Target, the nucleoid-associated protein Athe_1143 from Caldicellulosiruptor bescii: MAKNKFPGLGGGFNINQLQKQARKMQEEIEKLQEELNQREIEVSSGGGAVKVVINGKKEIKSIQILPEVVDPEDVETLQDLIVACVNEAIRKVDKMVEEEMQKVTGFGIPGLF

Starting antibody Fv: VH: QVQLQESGPGLVKPSETLSLTCTVSGFFSRLYLYHWVRQAPGKGLEWLGVISYDGNTYYNTPFTSRLTISVDTSKNQFSLKLSSVTAADTAVYYCARQYGFGGLHWGQGTLVTVSS VL: EIVLTQSPDFQSVTPKEKVTITCRASQSIDIFLHWYQQKPDQSPKLLIKHASKLESGIPSRFSGSGSGTDFTLTINSLEAEDAATYYCQQGLVLPATFGQGTKLEIK

Modelled complex:
Amino acid sequence: MAKNKFPGLGGGFNINQLQKQARKMQEEIEKLQEELNQREIEVSSGGGAVKVVINGKKEIKSIQILPEVVDPEDVETLQDLIVACVNEAIRKVDKMVEEEMQKVTGFGIPGLF
Amino acid sequence: QVQLQESGPGLVKPSETLSLTCTVSGFFSRLYLYHWVRQAPGKGLEWLGVISYDGNTYYNTPFTSRLTISVDTSKNQFSLKLSSVTAADTAVYYCARQYGFGGLHWGQGTLVTVSS
Amino acid sequence: EIVLTQSPDFQSVTPKEKVTITCRASQSIDIFLHWYQQKPDQSPKLLIKHASKLESGIPSRFSGSGSGTDFTLTINSLEAEDAATYYCQQGLVLPATFGQGTKLEIK
């Protein structure tokens, strides 16, 4: 039974070839990570009443609140809209990062660690 | 922030199978490799093996006949089984995660003692 | 298998001094060398990845250099909390391998 199997790694593989492949894949990962860190998405709640812009590092860049939902007599509804929007923004960033990073591994060097 | 937590019995009898599970509280995906490393008391770090998200494994040469590493992606877990243990297998066992070609991020470790 | 040899095995150091630890690989591993700090009764903690990239949250007094076969970890102004064992690890070739460790103690 073969226990040490990574697809694409054969017995003749030399360290110089491995270094080139590793350096290239590492550069691609770093490039994508930097792009994702800067990539912004917009998420809204309450039919656009609250809009959040967030980046891949989960930094909230802006929150826009329509004046119509700002009511001193009903602060709880505004708080709920903000919480919903921020949580959805975080969830969408996590999904975006996962999907984009899988493209690198799906097109990377099979069987390299 | 990723956290890795080892779990399993701390005491195992000689000749039996040591079984540990690592639970990962973060992304569990194809960009990561999942490692087991151990450290006998007062000794250095000994690499045991690695598993990919897809279940591909590589075991350090001394362990190829006794070691099985497995993954359960639905639970964000990977596991270690080391058969036919002796006192020489007494160690702190660490799980760890590797991002791309980067370094390891380690769990807290769990001491496993092999004793009658 | 790539063997990593650290130097020194042990060093007794005075706070505020500059400390240098070396790691030599038996074959070129390019930049794929990582450094870890392990304090007593703790798991190893990643300090430096890819020979010279400081991990997030690690104090700037730590730095790394080198490529190929010769690598250096530097602590520019040692603090008492830096007393620990330091390991290098190569991440290019399976099986992954560690140096034997360098123990730093405070005088």

The site centres on a target helix running from Ile15 to Gln33, with hydrophobic patches beside the charged Arg23 and Glu30. The antibody also reaches the Lys3 to Phe6 loop, Met101 on another helix, and the terminal Phe113. Numbering is sequential along each chain; antibody residues are marked heavy or light, and unmarked residues are the target's. All structures and binding effects here are computed, not measured.

The first variant combines heavy Thr57→Tyr and light Asp30→Tyr. The threonine hydrogen-bonds to the backbone of Lys3 and Lys5, while the aspartate rests against Gln19 and forms a salt bridge with Arg23. Under these edits, predicted affinity drops sharply. No reliable pose emerges, so the lost charge pair and added bulk are only suspects.

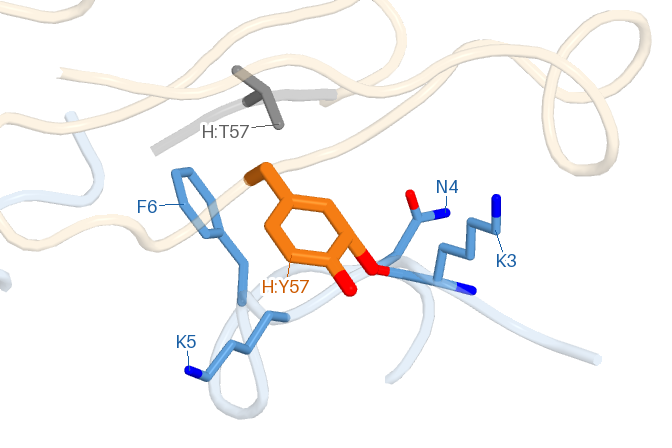
Heavy Thr57→Tyr beside Lys3 to Phe6, with the old side chain gray, the new one orange and target residues blue. Here and below, any dashes link polar atoms that lie close in one sampled model; the text counts only contacts that most of the models share.

Heavy Tyr58→Thr and heavy Tyr59→Gln replace two rings, the first lying against Asn4 and Phe6, the second against Lys3 with a backbone hydrogen bond to Asn4. This variant's modelled binding parallels the start, which remains the current lead. Threonine keeps Phe6, glutamine has no lasting contact, and heavy Thr57 loses its bond to Lys5. These contacts with the loop's polar residues may contribute little.

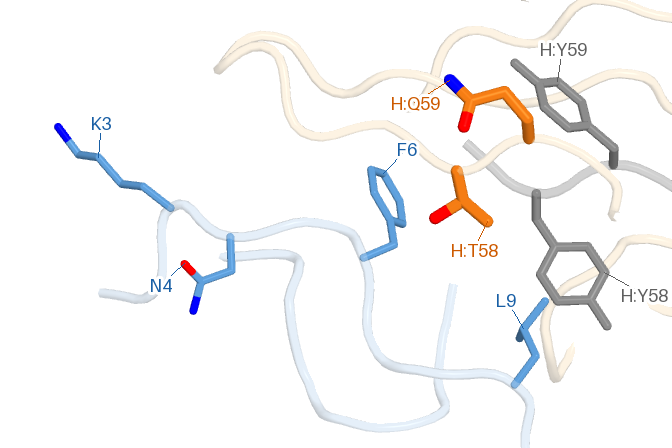
Heavy Tyr58→Thr and Tyr59→Gln with Lys3, Asn4 and Phe6.

Light Leu92→Phe and light Val93→Ser alter two residues touching Ile15, with the leucine also covering Leu18 and Gln19. Adding them should make binding weaker. The pose is uncertain, but a bulkier ring and a small polar neighbour may suit this hydrophobic patch poorly.

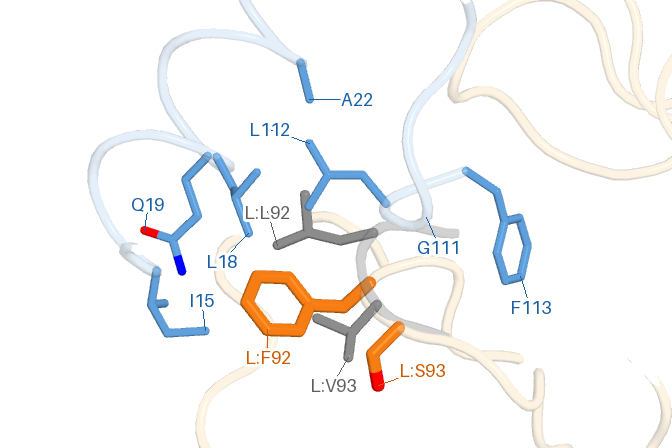
Light Leu92→Phe and Val93→Ser with Ile15, Leu18 and Gln19.

Next come heavy Leu31→Val, at a contact with Met101, and heavy Gly100→Ala, where glycine only grazes Gln26 and Ile29. Predicted affinity holds steady, and neither edit is kept. Valine meets Met101 and Thr105, while alanine still hardly reaches the target, so both changes may be too modest to matter.

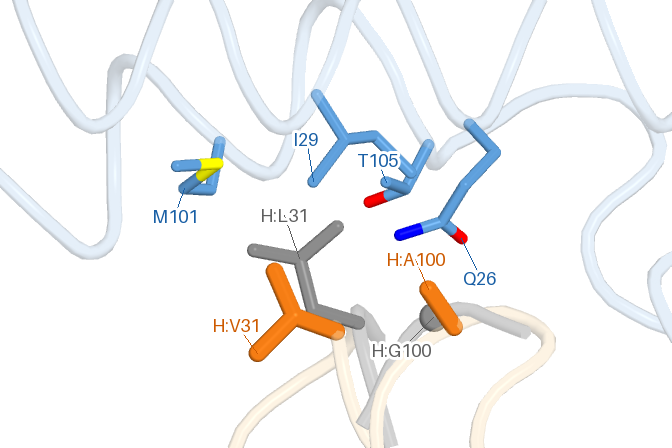
Heavy Leu31→Val and Gly100→Ala with Gln26, Ile29, Met101 and Thr105.

Heavy Leu33→Ile changes a residue lying on Phe113, and light Ile29→Met one that brushes Gln19. Computed binding matches the current lead, which stays. The new isoleucine meets Phe6, Gly111 and Leu112, light Leu92 picks up Phe113, and methionine remains peripheral. This looks like an even trade of contacts around the target's tail.

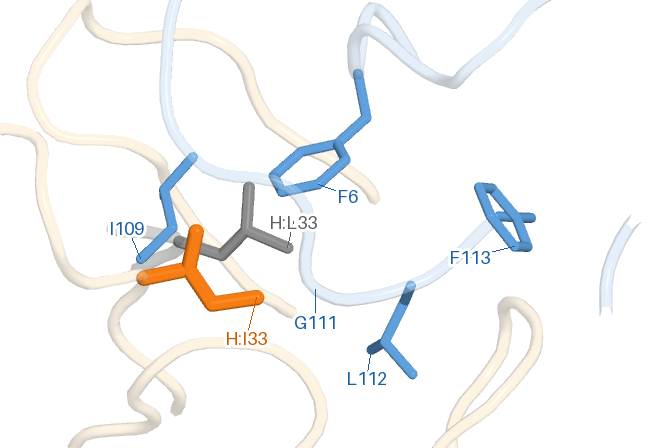
Heavy Leu33→Ile with Phe6, Gly111, Leu112 and Phe113.

Heavy Gly100→Phe revisits the glycine near Gln26 and Ile29, alongside light Gly91→Asn at a position without stable contact. The pair should make binding tighter, and this variant becomes the current lead. The ring spans Ile29, Met101, Thr105 and Phe113, while asparagine finds no steady partner. Heavy Tyr99 gives up Ile29, but Glu98 gains a salt bridge with heavy Arg30 and packing from heavy Leu31. Phenylalanine probably fills a hydrophobic gap too large for alanine, though the edits are not tested separately.

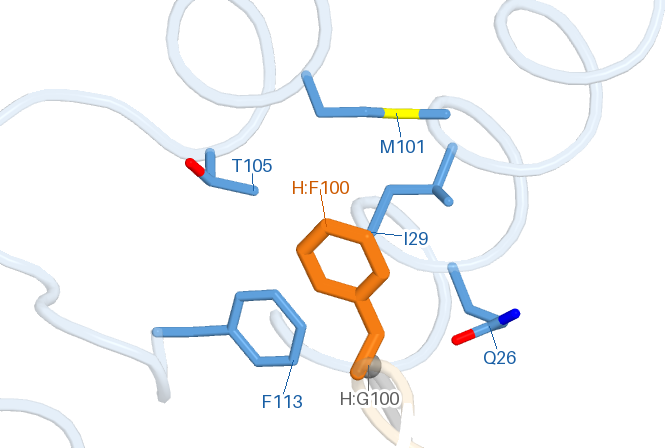
Heavy Gly100→Phe with Ile29, Met101, Thr105 and Phe113.

On that background, heavy Tyr99→Ile replaces a hydrogen-bond partner of Gln33, and light Asp30→Tyr again replaces the charge facing Arg23. Predicted affinity falls steeply, with no dependable pose. Both variants carrying light Tyr30 fare badly, which suggests, without isolating it, that the aspartate matters.

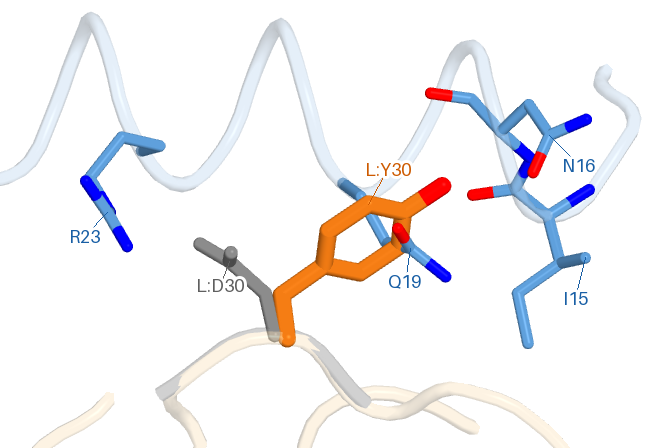
Light Asp30→Tyr, laid onto the earlier design's pose, near Gln19 and Arg23.

Heavy Phe27→Leu trims a residue against Asp94 and Glu98, and heavy Asp54→Glu lengthens one with no regular target contact. Modelled binding is on a par with the current lead, so neither carries forward. Leucine keeps only Asp94 and glutamate stays unengaged, implying that the ring's contact with Glu98 is dispensable.

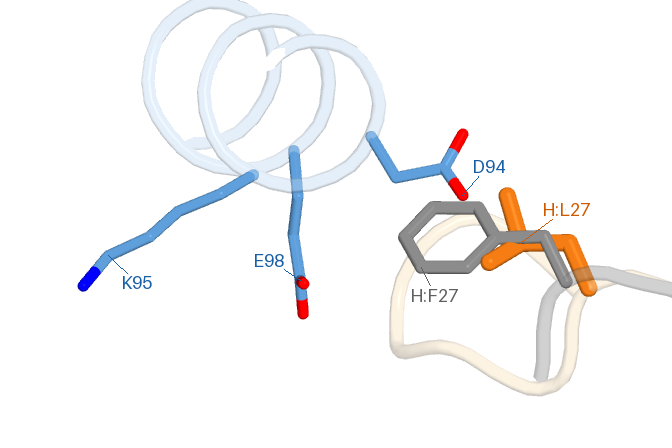
Heavy Phe27→Leu with Asp94, Lys95 and Glu98.

Heavy Ser52→Phe enlarges a residue that skims Phe6, while light Phe32→Tyr adds a hydroxyl to a ring seated on Ala22, Arg23 and Gln26. Together they should make binding much weaker. Without a trustworthy pose, contacts cannot explain this; either new group might crowd the interface.

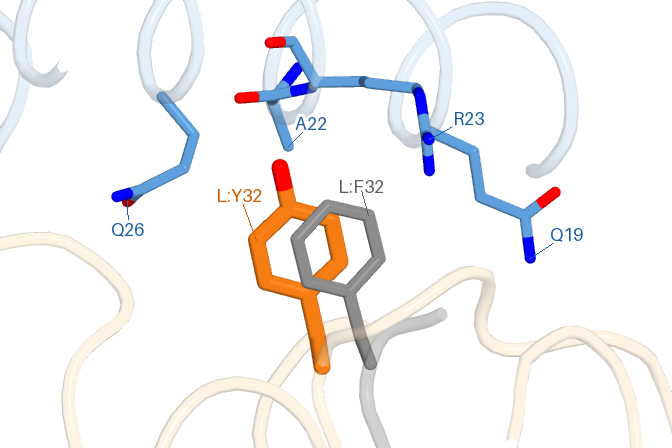
Light Phe32→Tyr with Ala22, Arg23 and Gln26.

Heavy Leu31→Tyr comes with light Lys53→His. In the current lead, the leucine nestles against Val97, Glu98 and Met101, and the lysine pairs with Glu30. Under these edits, expected affinity goes far down, and the complex cannot be placed confidently. Mostly neutral histidine would be a poor partner for Glu30, and tyrosine may not fit the leucine's space.

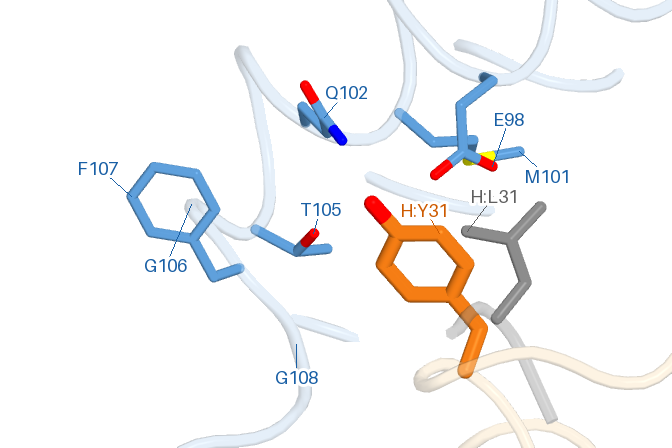
Heavy Leu31→Tyr with Glu98, Met101 and Thr105.

Heavy Leu31→Phe changes that same leucine, now with light Ile31→Asp at a residue leaning on Arg23. This variant's predicted binding badly underperforms the current lead. No clear pose results, so it is open whether the ring, the loss of nonpolar contact with Arg23, or both are responsible.

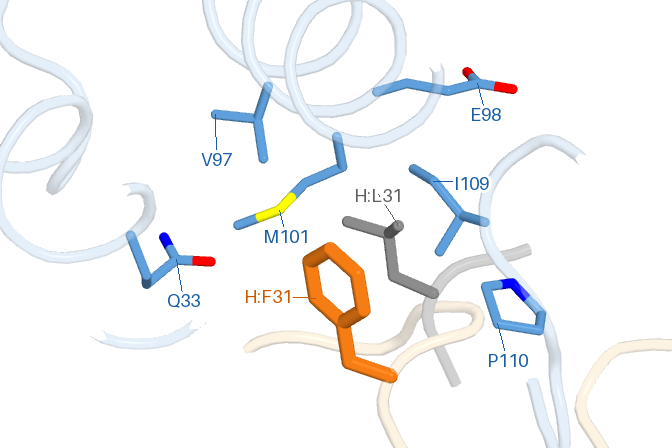
Heavy Leu31→Phe with Val97, Glu98 and Met101.

Heavy Leu31→Phe is then paired with light Leu92→Pro, whose leucine covers Leu18 and Gln19. Adding these should weaken binding. The ring retains Glu98 and Met101 but not Val97, and proline merely brushes Leu9. The heavy Arg30 salt bridge to Glu98 and the light Ser28 hydrogen bond to Gln19 also disappear, so the cost is plausibly shared between both patches.

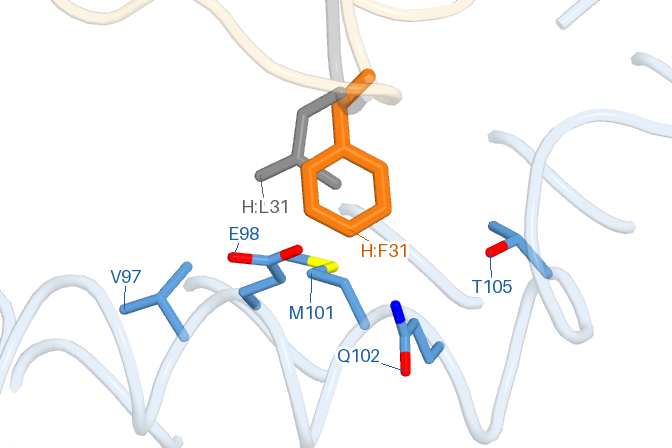
Heavy Leu31→Phe with Val97, Glu98, Met101 and Gln102.

Heavy Arg30→Gln replaces the charged partner of Glu98, while light Ile31→Asp again changes the residue against Arg23. Computed affinity goes down heavily. Glutamine makes only glancing contacts, heavy Leu31 leaves Glu98, and heavy Tyr99 loses its bond to Gln33. The aspartate does form a salt bridge with Arg23, but a new charge pair apparently cannot repay everything lost.

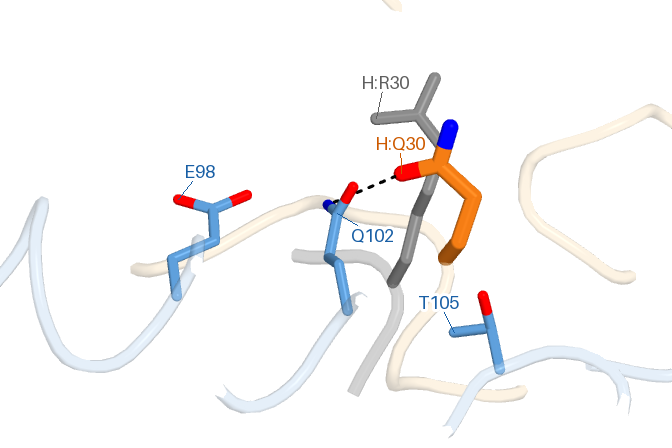
Heavy Arg30→Gln with Glu98, Gln102 and Thr105.

Heavy Ser52→Tyr returns to the serine beside Phe6, together with heavy Gly102→Asn, where glycine has no steady contact. Modelled binding outperforms the current lead, and both edits carry forward. Tyrosine lies against Phe6, Ile109 and Pro110, and asparagine hydrogen-bonds to Gln26. Bridging the two target loops and adding a polar bond could each help. Since a ring fits here, the earlier loss with heavy Ser52→Phe may owe more to its partner, light Phe32→Tyr.

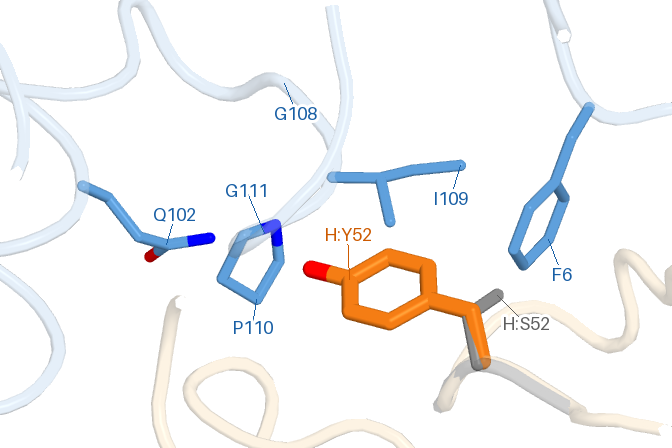
Heavy Ser52→Tyr with Phe6, Ile109 and Pro110.

Heavy Phe101→Tyr modifies a residue that touches Ala22, Gly111 and Phe113 and bonds to Gln26 through its backbone. With it, light Asn91→Gly restores glycine at an unengaged position. These should make binding tighter, and the variant becomes the current lead. Tyrosine contacts Ala22, Met25, Gln26, Ile109 and Leu112 and hydrogen-bonds to the Pro110 backbone, while heavy Leu33 and heavy Tyr52 gain Phe113. The hydroxyl may help pin the tail beside the helix, though the glycine, just grazing Leu112, could also help by making room.

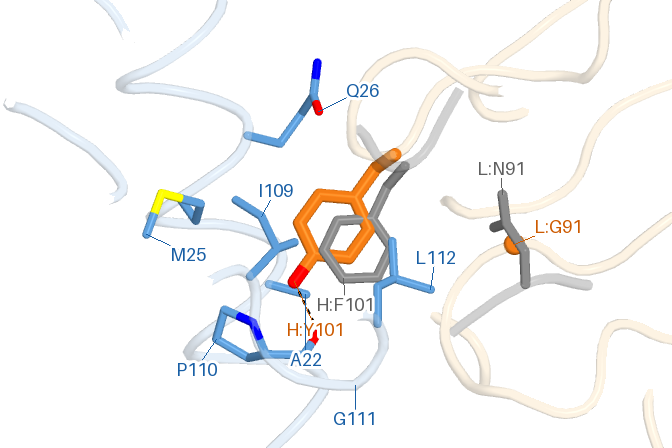
Heavy Phe101→Tyr and light Asn91→Gly with Met25, Gln26, Pro110 and Leu112.

Heavy Leu31→Phe, at the Val97, Glu98 and Met101 patch, now accompanies heavy Asn102→Gly, whose asparagine by this point only skims Gln26. Predicted affinity goes down. The ring gains Gln102 and Thr105 but again misses Val97, and glycine stays marginal. Hydrogen bonds from heavy Tyr99 to Gln33 and light Asp30 to Gln19 are lost, hinting that the pair shifts the wider interface.

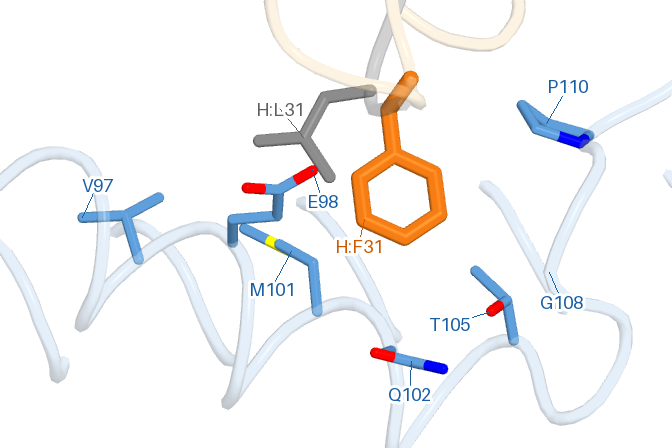
Heavy Leu31→Phe with Val97, Met101, Gln102 and Thr105.

Heavy Tyr101→Leu replaces the ring linking the Ala22 to Gln26 stretch with the tail, and light Ile31→Gln replaces the isoleucine on Arg23. This variant's computed binding falls far short of the current lead. Leucine touches Ala22, Gln26 and Gly111 but loses Met25, Ile109, Leu112 and the Pro110 bond, while glutamine scarcely meets Arg23. Heavy Leu33 and heavy Tyr52 also release Phe113, so looser packing on both tail and helix is the likely cause.

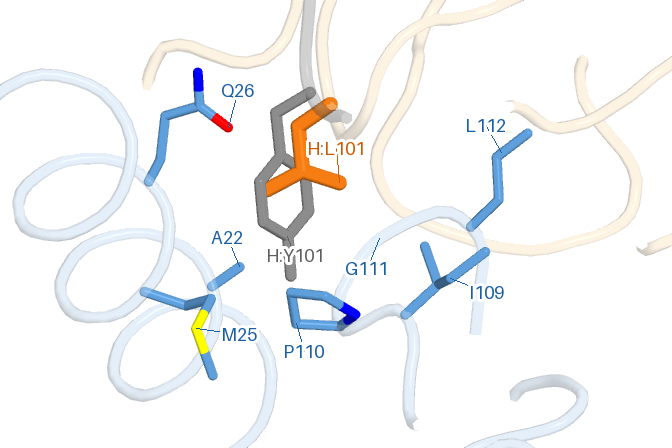
Heavy Tyr101→Leu with Ala22, Met25, Gln26 and Pro110.

The best design overall carries heavy Ser52→Tyr, Gly100→Phe, Phe101→Tyr and Gly102→Asn, with the light chain back at its starting sequence. It is predicted to bind far better than the start, with moderate confidence in the modelled interface.

Final design: VH: QVQLQESGPGLVKPSETLSLTCTVSGFFSRLYLYHWVRQAPGKGLEWLGVIYYDGNTYYNTPFTSRLTISVDTSKNQFSLKLSSVTAADTAVYYCARQYFYNGLHWGQGTLVTVSS VL: EIVLTQSPDFQSVTPKEKVTITCRASQSIDIFLHWYQQKPDQSPKLLIKHASKLESGIPSRFSGSGSGTDFTLTINSLEAEDAATYYCQQGLVLPATFGQGTKLEIK

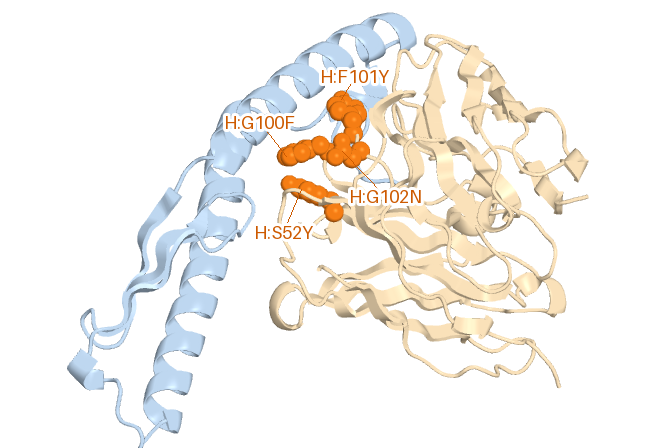
The final complex, target pale blue and binder pale orange, with side chains that differ from the start as orange spheres.

For this target, the predictions favor aromatic side chains that join its separate hydrophobic surfaces. Heavy Phe100 links Ile29 with Met101, heavy Tyr101 links the central helix with the tail and bonds to Pro110, and heavy Tyr52 links Phe6 with Phe113. Around them, they favor keeping complementary charges: heavy Arg30 for Glu98, light Asp30 for Arg23 and light Lys53 for Glu30. Nonpolar light Ile31, light Phe32 and light Leu92 cover the central helix, with heavy Tyr99 bonding to Gln33.

Size is not favored everywhere. Heavy position 31 seems to want a branched aliphatic residue, since every variant with a ring there is predicted to bind more weakly. The predictions also argue against tyrosine at light 30, polar replacements at light 31, and phenylalanine or proline at light 92. Because all edits came in pairs, these single-position preferences remain inferences, strongest where they recur with different partners.